# A nanobody against the loops of a Brachyspira leucine-rich repeat protein

The surface covered by this nanobody was a patch of loops on a leucine-rich repeat protein from Brachyspira. It included acidic residues, serines, two lysines, a neighboring phenylalanine and tyrosine, and a few small residues.

The target, possibly one domain of a longer protein: MKLPNNLETIPDSMLESCGSINTITIPASVKKIENSVFFYCKNFENIRFLNGNLQSMTVGKDIFAGCPLKNVYIPKNSSASDEEWRNTLGIKSTVKIIRE

The starting nanobody: QVQLQESGGGLVQAGGSLRLSCAASGRTISTFNMGWFRQAPGKEREFVATVLKDGGFIVYADFVKGRFTLSRDNAKNMVYLQMNSLKPEDTAVYYCGATDRRRRYGRPEYYEYWGQGTQVTVSS

The predicted pose of the binder on its target:
């Protein structure tokens, strides 16, 4: 699935229960991810963020609840630490953060 | 209509366990998504766990981190929340909720039926 390049907000529960998503790229334009966007996306393993400025984003709760998330890809030049990304996204220590 | 009654709350020391029960009457719980939510003083009611009517899938809030287990018994019309490794931040009134809506299972605004709540207090 591809999100629009000019999308600024991913609304509350926009993709909740989407069973066909395995991987999604979050465009650099996104500044807000509301609650539960990917709630119960049972095949969702990979997410890529194109915006490395973590402080420019507001991230809701439980966005990955019910997801088998494995990998989070972030820009190599992000100044935020892996732990800051992890805490902001609410992801477990078993999820790999990969700088690309 | 369905009526829900929680029980099993109490005072427990950090690291302890409690088992919450939600007894349903009037309608069978198999027709609902059944969820546990909690509300601490001065905070909004927040999602804890839900079991979906379709397929019986169980979804947990991120903060649970494997410490809680939701289960249901359709024959007894009961839903349970086994809470282990309790922390002071788990202190809240816990609510059982029911909805037949197809989406937004983690949002309390979309649940139509609620119990009165049971207090859980975790001392340090």
């Amino acid at each position: 699935m591809k999100l629009p390049n000019n999308l600024e907000t991913i609304p509350d529960s926009m993709l909740e229960s989407c069973g066909s998503i395995n991987t999604i790229t979050i465009p650099a334009s996104v500044k807000k991810i509301e609650n539960s966007v990917f709630f119960y996306c049972k095949n969702f393993e990979n997410i890529r963020f194109l915006n490395g400025n973590l402080q420019s984003m507001t991230v809701g709760k439980d966005i990955f609840a019910g997801c088998p998330l494995k990998n989070v890809y972030i820009p190599k030049n992000s100044s935020a630490s892996d732990e800051e990304w992890r805490n902001t996204l609410g992801i477990k220590s078993t999820v790999k953060i990969i700088r690309e | 209509q369905v009526q829900l009654q929680e029980s099993g709350g109490g005072l427990v020391q950090a690291g302890g366990s409690l088992r919450l029960s939600c007894a349903a009457s009037g309608r069978t719980i198999s027709t609902f998504n059944m969820g546990w939510f909690r509300q601490a003083p001065g905070k909004e009611r927040e999602f804890v766990a839900t079991v979906l009517k379709d397929g019986g899938f169980i979804v947990y809030a991120d903060f649970v981190k494997g410490r809680f287990t939701l289960s249901r018994d359709n024959a007894k019309n009961m839903v349970y929340l086994q809470m282990n490794s309790l922390k002071p931040e788990d202190t809240a009134v816990y609510y059982c909720g029911a909805t037949d809506r197809r989406r937004r299972y983690g949002r309390p605004e979309y649940y139509e039926y609620w119990g009165q709540g049971t207090q859980v207090t975790v001392s340090s």

All structures and binding changes here came from a computational model, and none was observed experimentally. Residues are numbered sequentially along each chain, not by an antibody scheme. Each mutant was built on the best design so far and compared with it.

## CDR2 and CDR3 of the starting nanobody

The starting nanobody could not be placed reliably on the target, so its residues had no assignable contacts. The first swap, V59Y in CDR2, was predicted to bind worse. This mutant had no reliable pose either, leaving the added bulk as only a possible cause.

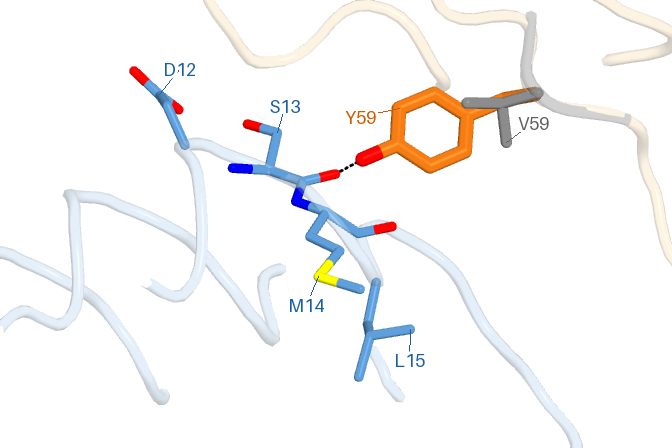
V59Y near target D12, S13, M14 and L15, with the old binder laid onto the new pose, the old side chain in gray, the new in orange and target residues in blue. The close-ups each come from a single predicted structure, whose polar contacts are dashed; the text counts only contacts that most of the models share.

D100V exchanged an acid in CDR3 for a small hydrophobic residue and was predicted to be neutral. The valine made no consistent contact with the target, and the swap was not kept.

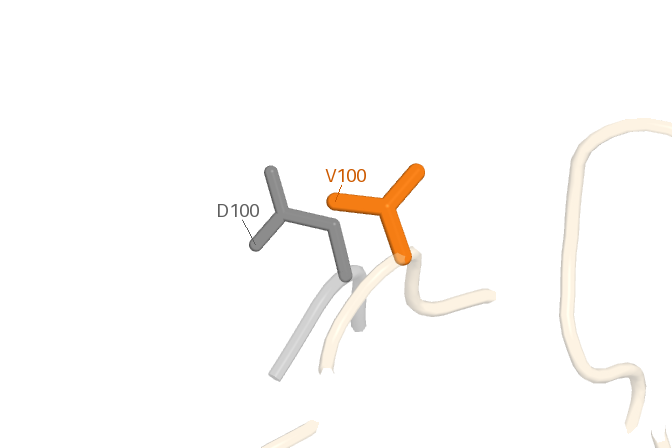
D100V, with no target residue near enough to draw.

Further along CDR3, R103H replaced an arginine with a shorter, mostly uncharged side chain. The calculation disfavored it. The pose remained uncertain, so contacts offered no explanation.

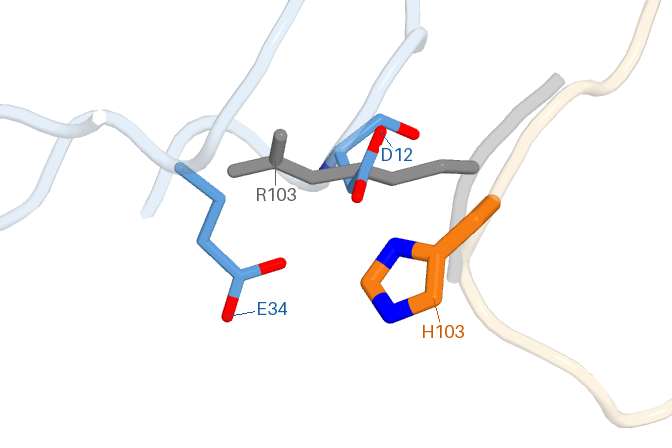
R103H near target D12 and E34, with the old binder laid onto the new pose.

The same exchange four residues later, R107H, was predicted to bind more weakly, again without a dependable pose. Losing positive charge may have mattered against a patch bearing several acids.

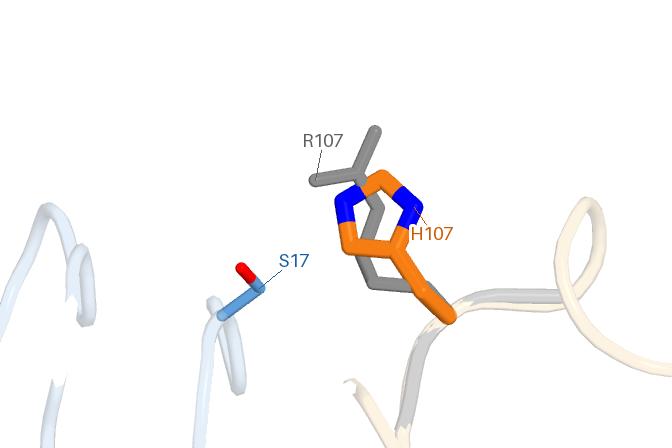
R107H near target S17, with the old binder laid onto the new pose.

G106S gave the neighboring glycine a small polar side chain and was predicted to be deleterious. The binding mode stayed unresolved, but glycine allows tight approaches and backbone angles that even serine may not.

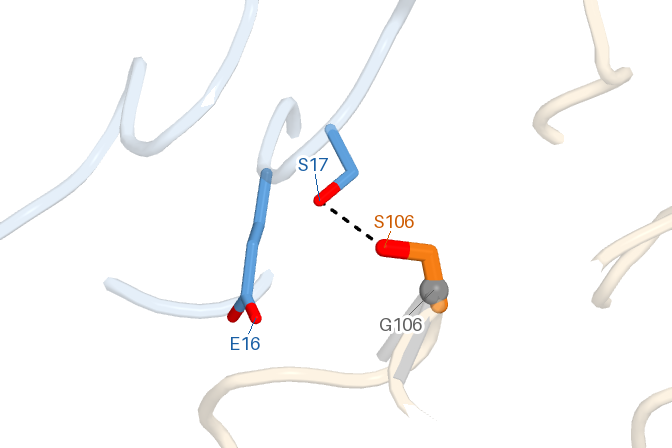
G106S near target E16 and S17, with the old binder laid onto the new pose.

Back in CDR2, L52I moved a side-chain branch one carbon closer to the backbone. This mutant was predicted to bind more tightly and became the best design so far. It had a defined pose, with I52 against the ring of target Y40. Isoleucine's shape may have suited that ring better, or steadied the loop.

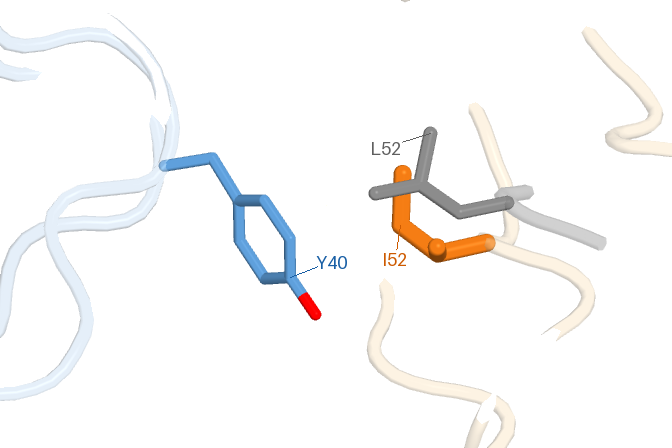
L52I beside target Y40.

## The loops around target E16, F39 and Y40

With I52 in place, T99S removed a methyl group from a CDR3 residue that had no persistent target contact. Predicted binding was far worse, and the defined pose was lost. Target contacts did not account for this; the threonine may have supported the base of the loop.

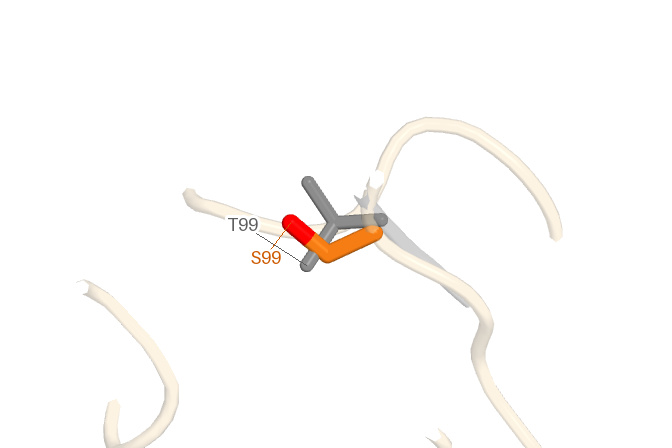
T99S laid onto the earlier design's pose, with no target residue near enough to draw.

R104L changed an arginine that formed a salt bridge with target D12, lay against S13 and shared a backbone hydrogen bond with E16. The swap was strongly disfavored by the calculation, and the mutant could not be placed with confidence. Leucine has neither the reach nor the charge to pair with these acids, which was the likely problem.

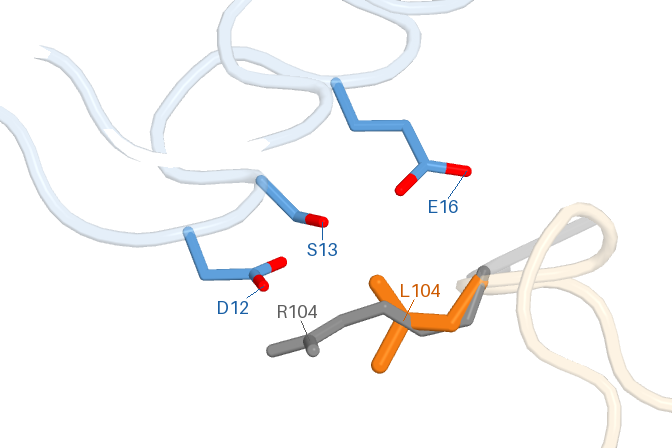
R104L laid onto the earlier design's pose, beside target D12, S13 and E16.

In CDR2, F57W enlarged a ring that rested on target Y40 and G66. The mutant was predicted to bind much more weakly and had no reliable pose. The indole was probably too large for the space.

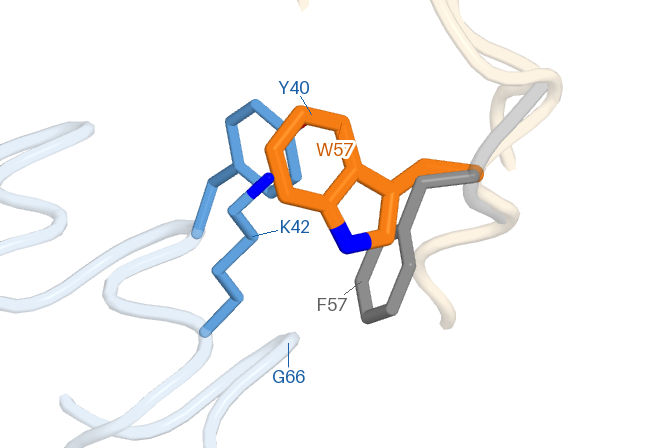
F57W laid onto the earlier design's pose, beside target Y40, K42 and G66.

R103L replaced an arginine that only grazed target E16. It was predicted to be highly deleterious, and the pose became uncertain. So light a contact hardly explained the loss, but histidine and leucine both gave up a full positive charge, suggesting a longer-range attraction or a role in shaping CDR3.

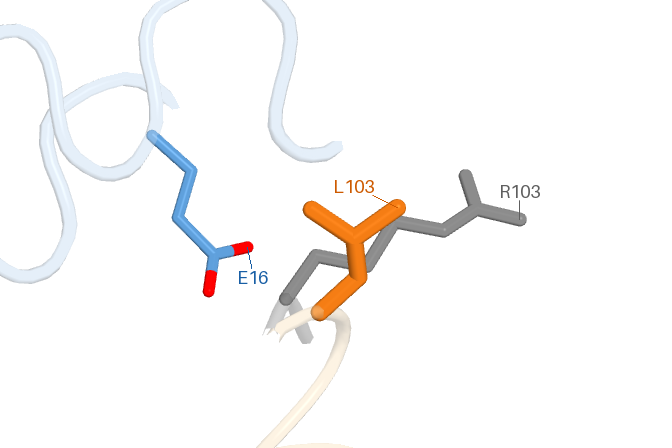
R103L laid onto the earlier design's pose, beside target E16.

F57M put a flexible hydrophobic chain in place of the ring on target Y40 and G66. Predicted binding was essentially unchanged. Methionine kept the Y40 contact, though not the one with G66, so an aromatic ring seemed dispensable here. The best design so far retained F57.

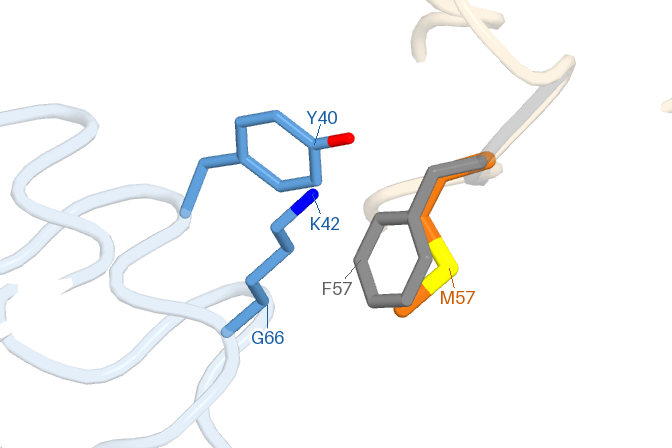
F57M beside target Y40, K42 and G66.

G106Y added a large ring where the glycine just brushed target F39. The model predicted far worse binding and gave no trustworthy pose. Together with the serine mutant, this suggested that the position lacked room for a side chain or needed glycine's backbone freedom.

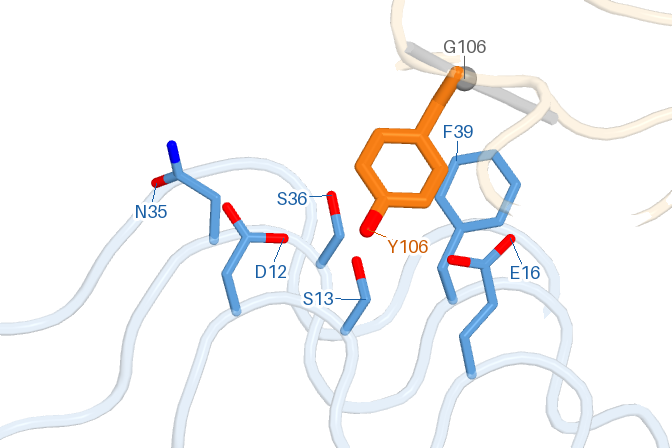
G106Y laid onto the earlier design's pose, near target D12, S13, E16, N35, S36 and F39.

## CDR2 along target Y40, K42 and G66

G55D placed an acid at a CDR2 glycine that had no regular contact with the target. The calculation strongly favored it, and L52I/G55D became the best design so far. D55 made a hydrogen bond to target Y40 and a salt bridge with K42. The gain probably came from one short carboxylate engaging two neighboring partners.

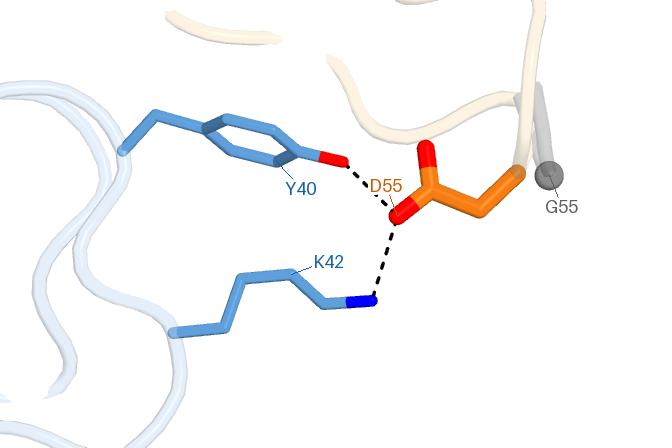
G55D beside target Y40 and K42.

On that background, I52G removed the side chain lying against target Y40. This mutant was predicted to bind much more weakly. G52 had no steady contact, and the interface shifted: binder F57 left target K42 and G66, and binder R104 left S13. New packing appeared between binder F47, R104 and R107 and target D62, Y40 and D12, respectively, without making up the loss. The isoleucine seemed to help set the seating of both loops.

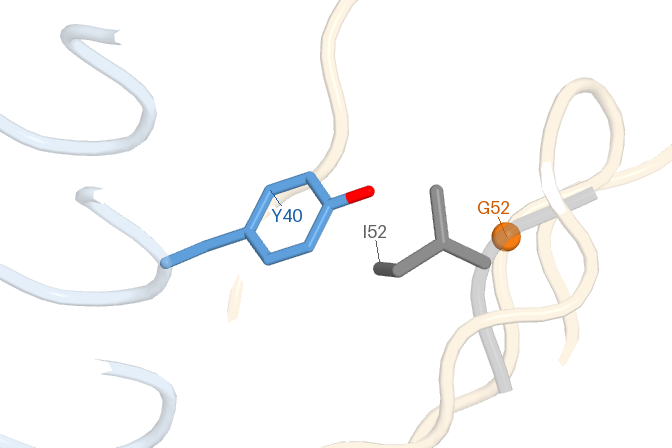
I52G beside target Y40.

F57Q made a polar residue of the phenylalanine, which by then touched target Y40, K42 and G66. The swap was predicted to be deleterious. Glutamine reached only Y40, as methionine had in the earlier neutral mutant, so its polarity was a likelier cause than lost contacts alone.

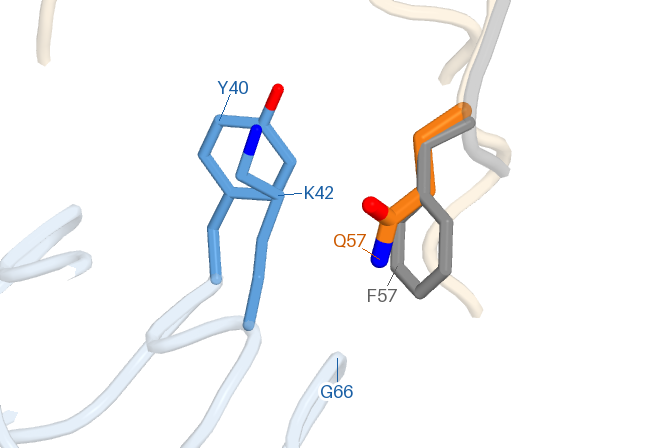
F57Q beside target Y40, K42 and G66.

Next door, I58T altered a residue with no lasting target contact. It was predicted to be neutral and was not carried forward. Threonine also stayed clear of the target, which probably explained the tolerance.

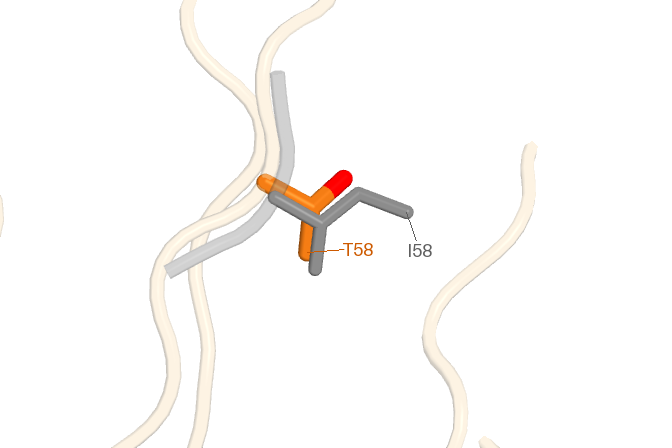
I58T, with no target residue near enough to draw.

V59F enlarged a valine nestled among target F39, Y40, A65 and G66. The mutant was predicted to bind far worse and lost its defined pose. Tyrosine had also been disfavored here in the starting nanobody, so the site was probably too tight for a ring.

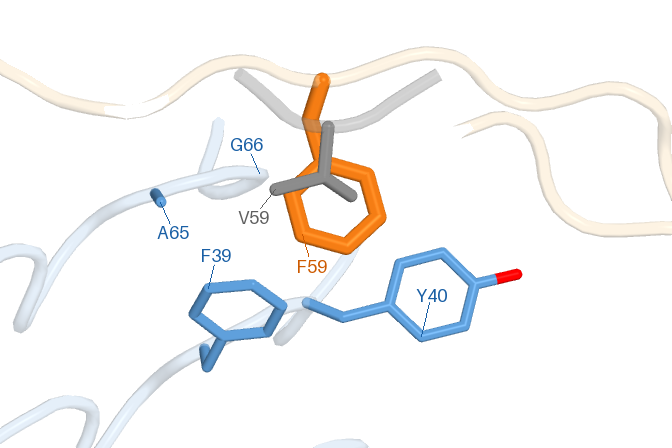
V59F laid onto the earlier design's pose, among target F39, Y40, A65 and G66.

## The whole interface

The best design overall was L52I/G55D, which had a confidently modelled interface and was predicted to bind far better than the starting nanobody.

Its sequence: QVQLQESGGGLVQAGGSLRLSCAASGRTISTFNMGWFRQAPGKEREFVATVIKDDGFIVYADFVKGRFTLSRDNAKNMVYLQMNSLKPEDTAVYYCGATDRRRRYGRPEYYEYWGQGTQVTVSS

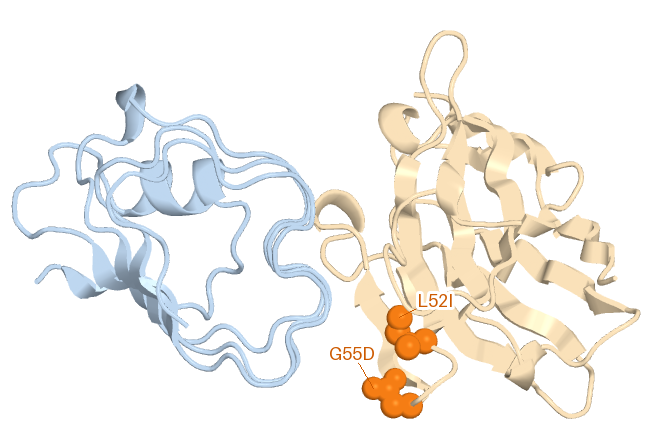
The final complex, with the target in pale blue, the binder in pale orange and the side chains that differ from the start as orange spheres.

Target Y40 was the center of the modelled interface, touched by binder I52, D55, F57, V59 and Y105. Beside it, target F39 met binder F47, V59 and Y105. Salt bridges surrounded this aromatic core, joining binder D55 to target K42, R107 to D12 and framework E46 to K61, while binder R104 now paired with E16. Binder D62 hydrogen-bonded with target D62 through the backbone, despite the nearness of their like charges. Binder E46, F47, D62 and Y105 were never swapped, so their importance remained untested.

For this target, the predictions favored closely fitted hydrophobic residues around the aromatic pair: isoleucine at binder position 52, phenylalanine or methionine at 57, and valine at 59. They favored an aspartate at 55 facing target Y40 and K42, and keeping the arginines at 103, 104 and 107 near the target's acids, along with T99 and G106. They argued against stripping the side chain from 52, putting tryptophan or glutamine at 57, placing a ring at 59, adding a side chain at 106, or removing positive charge from CDR3.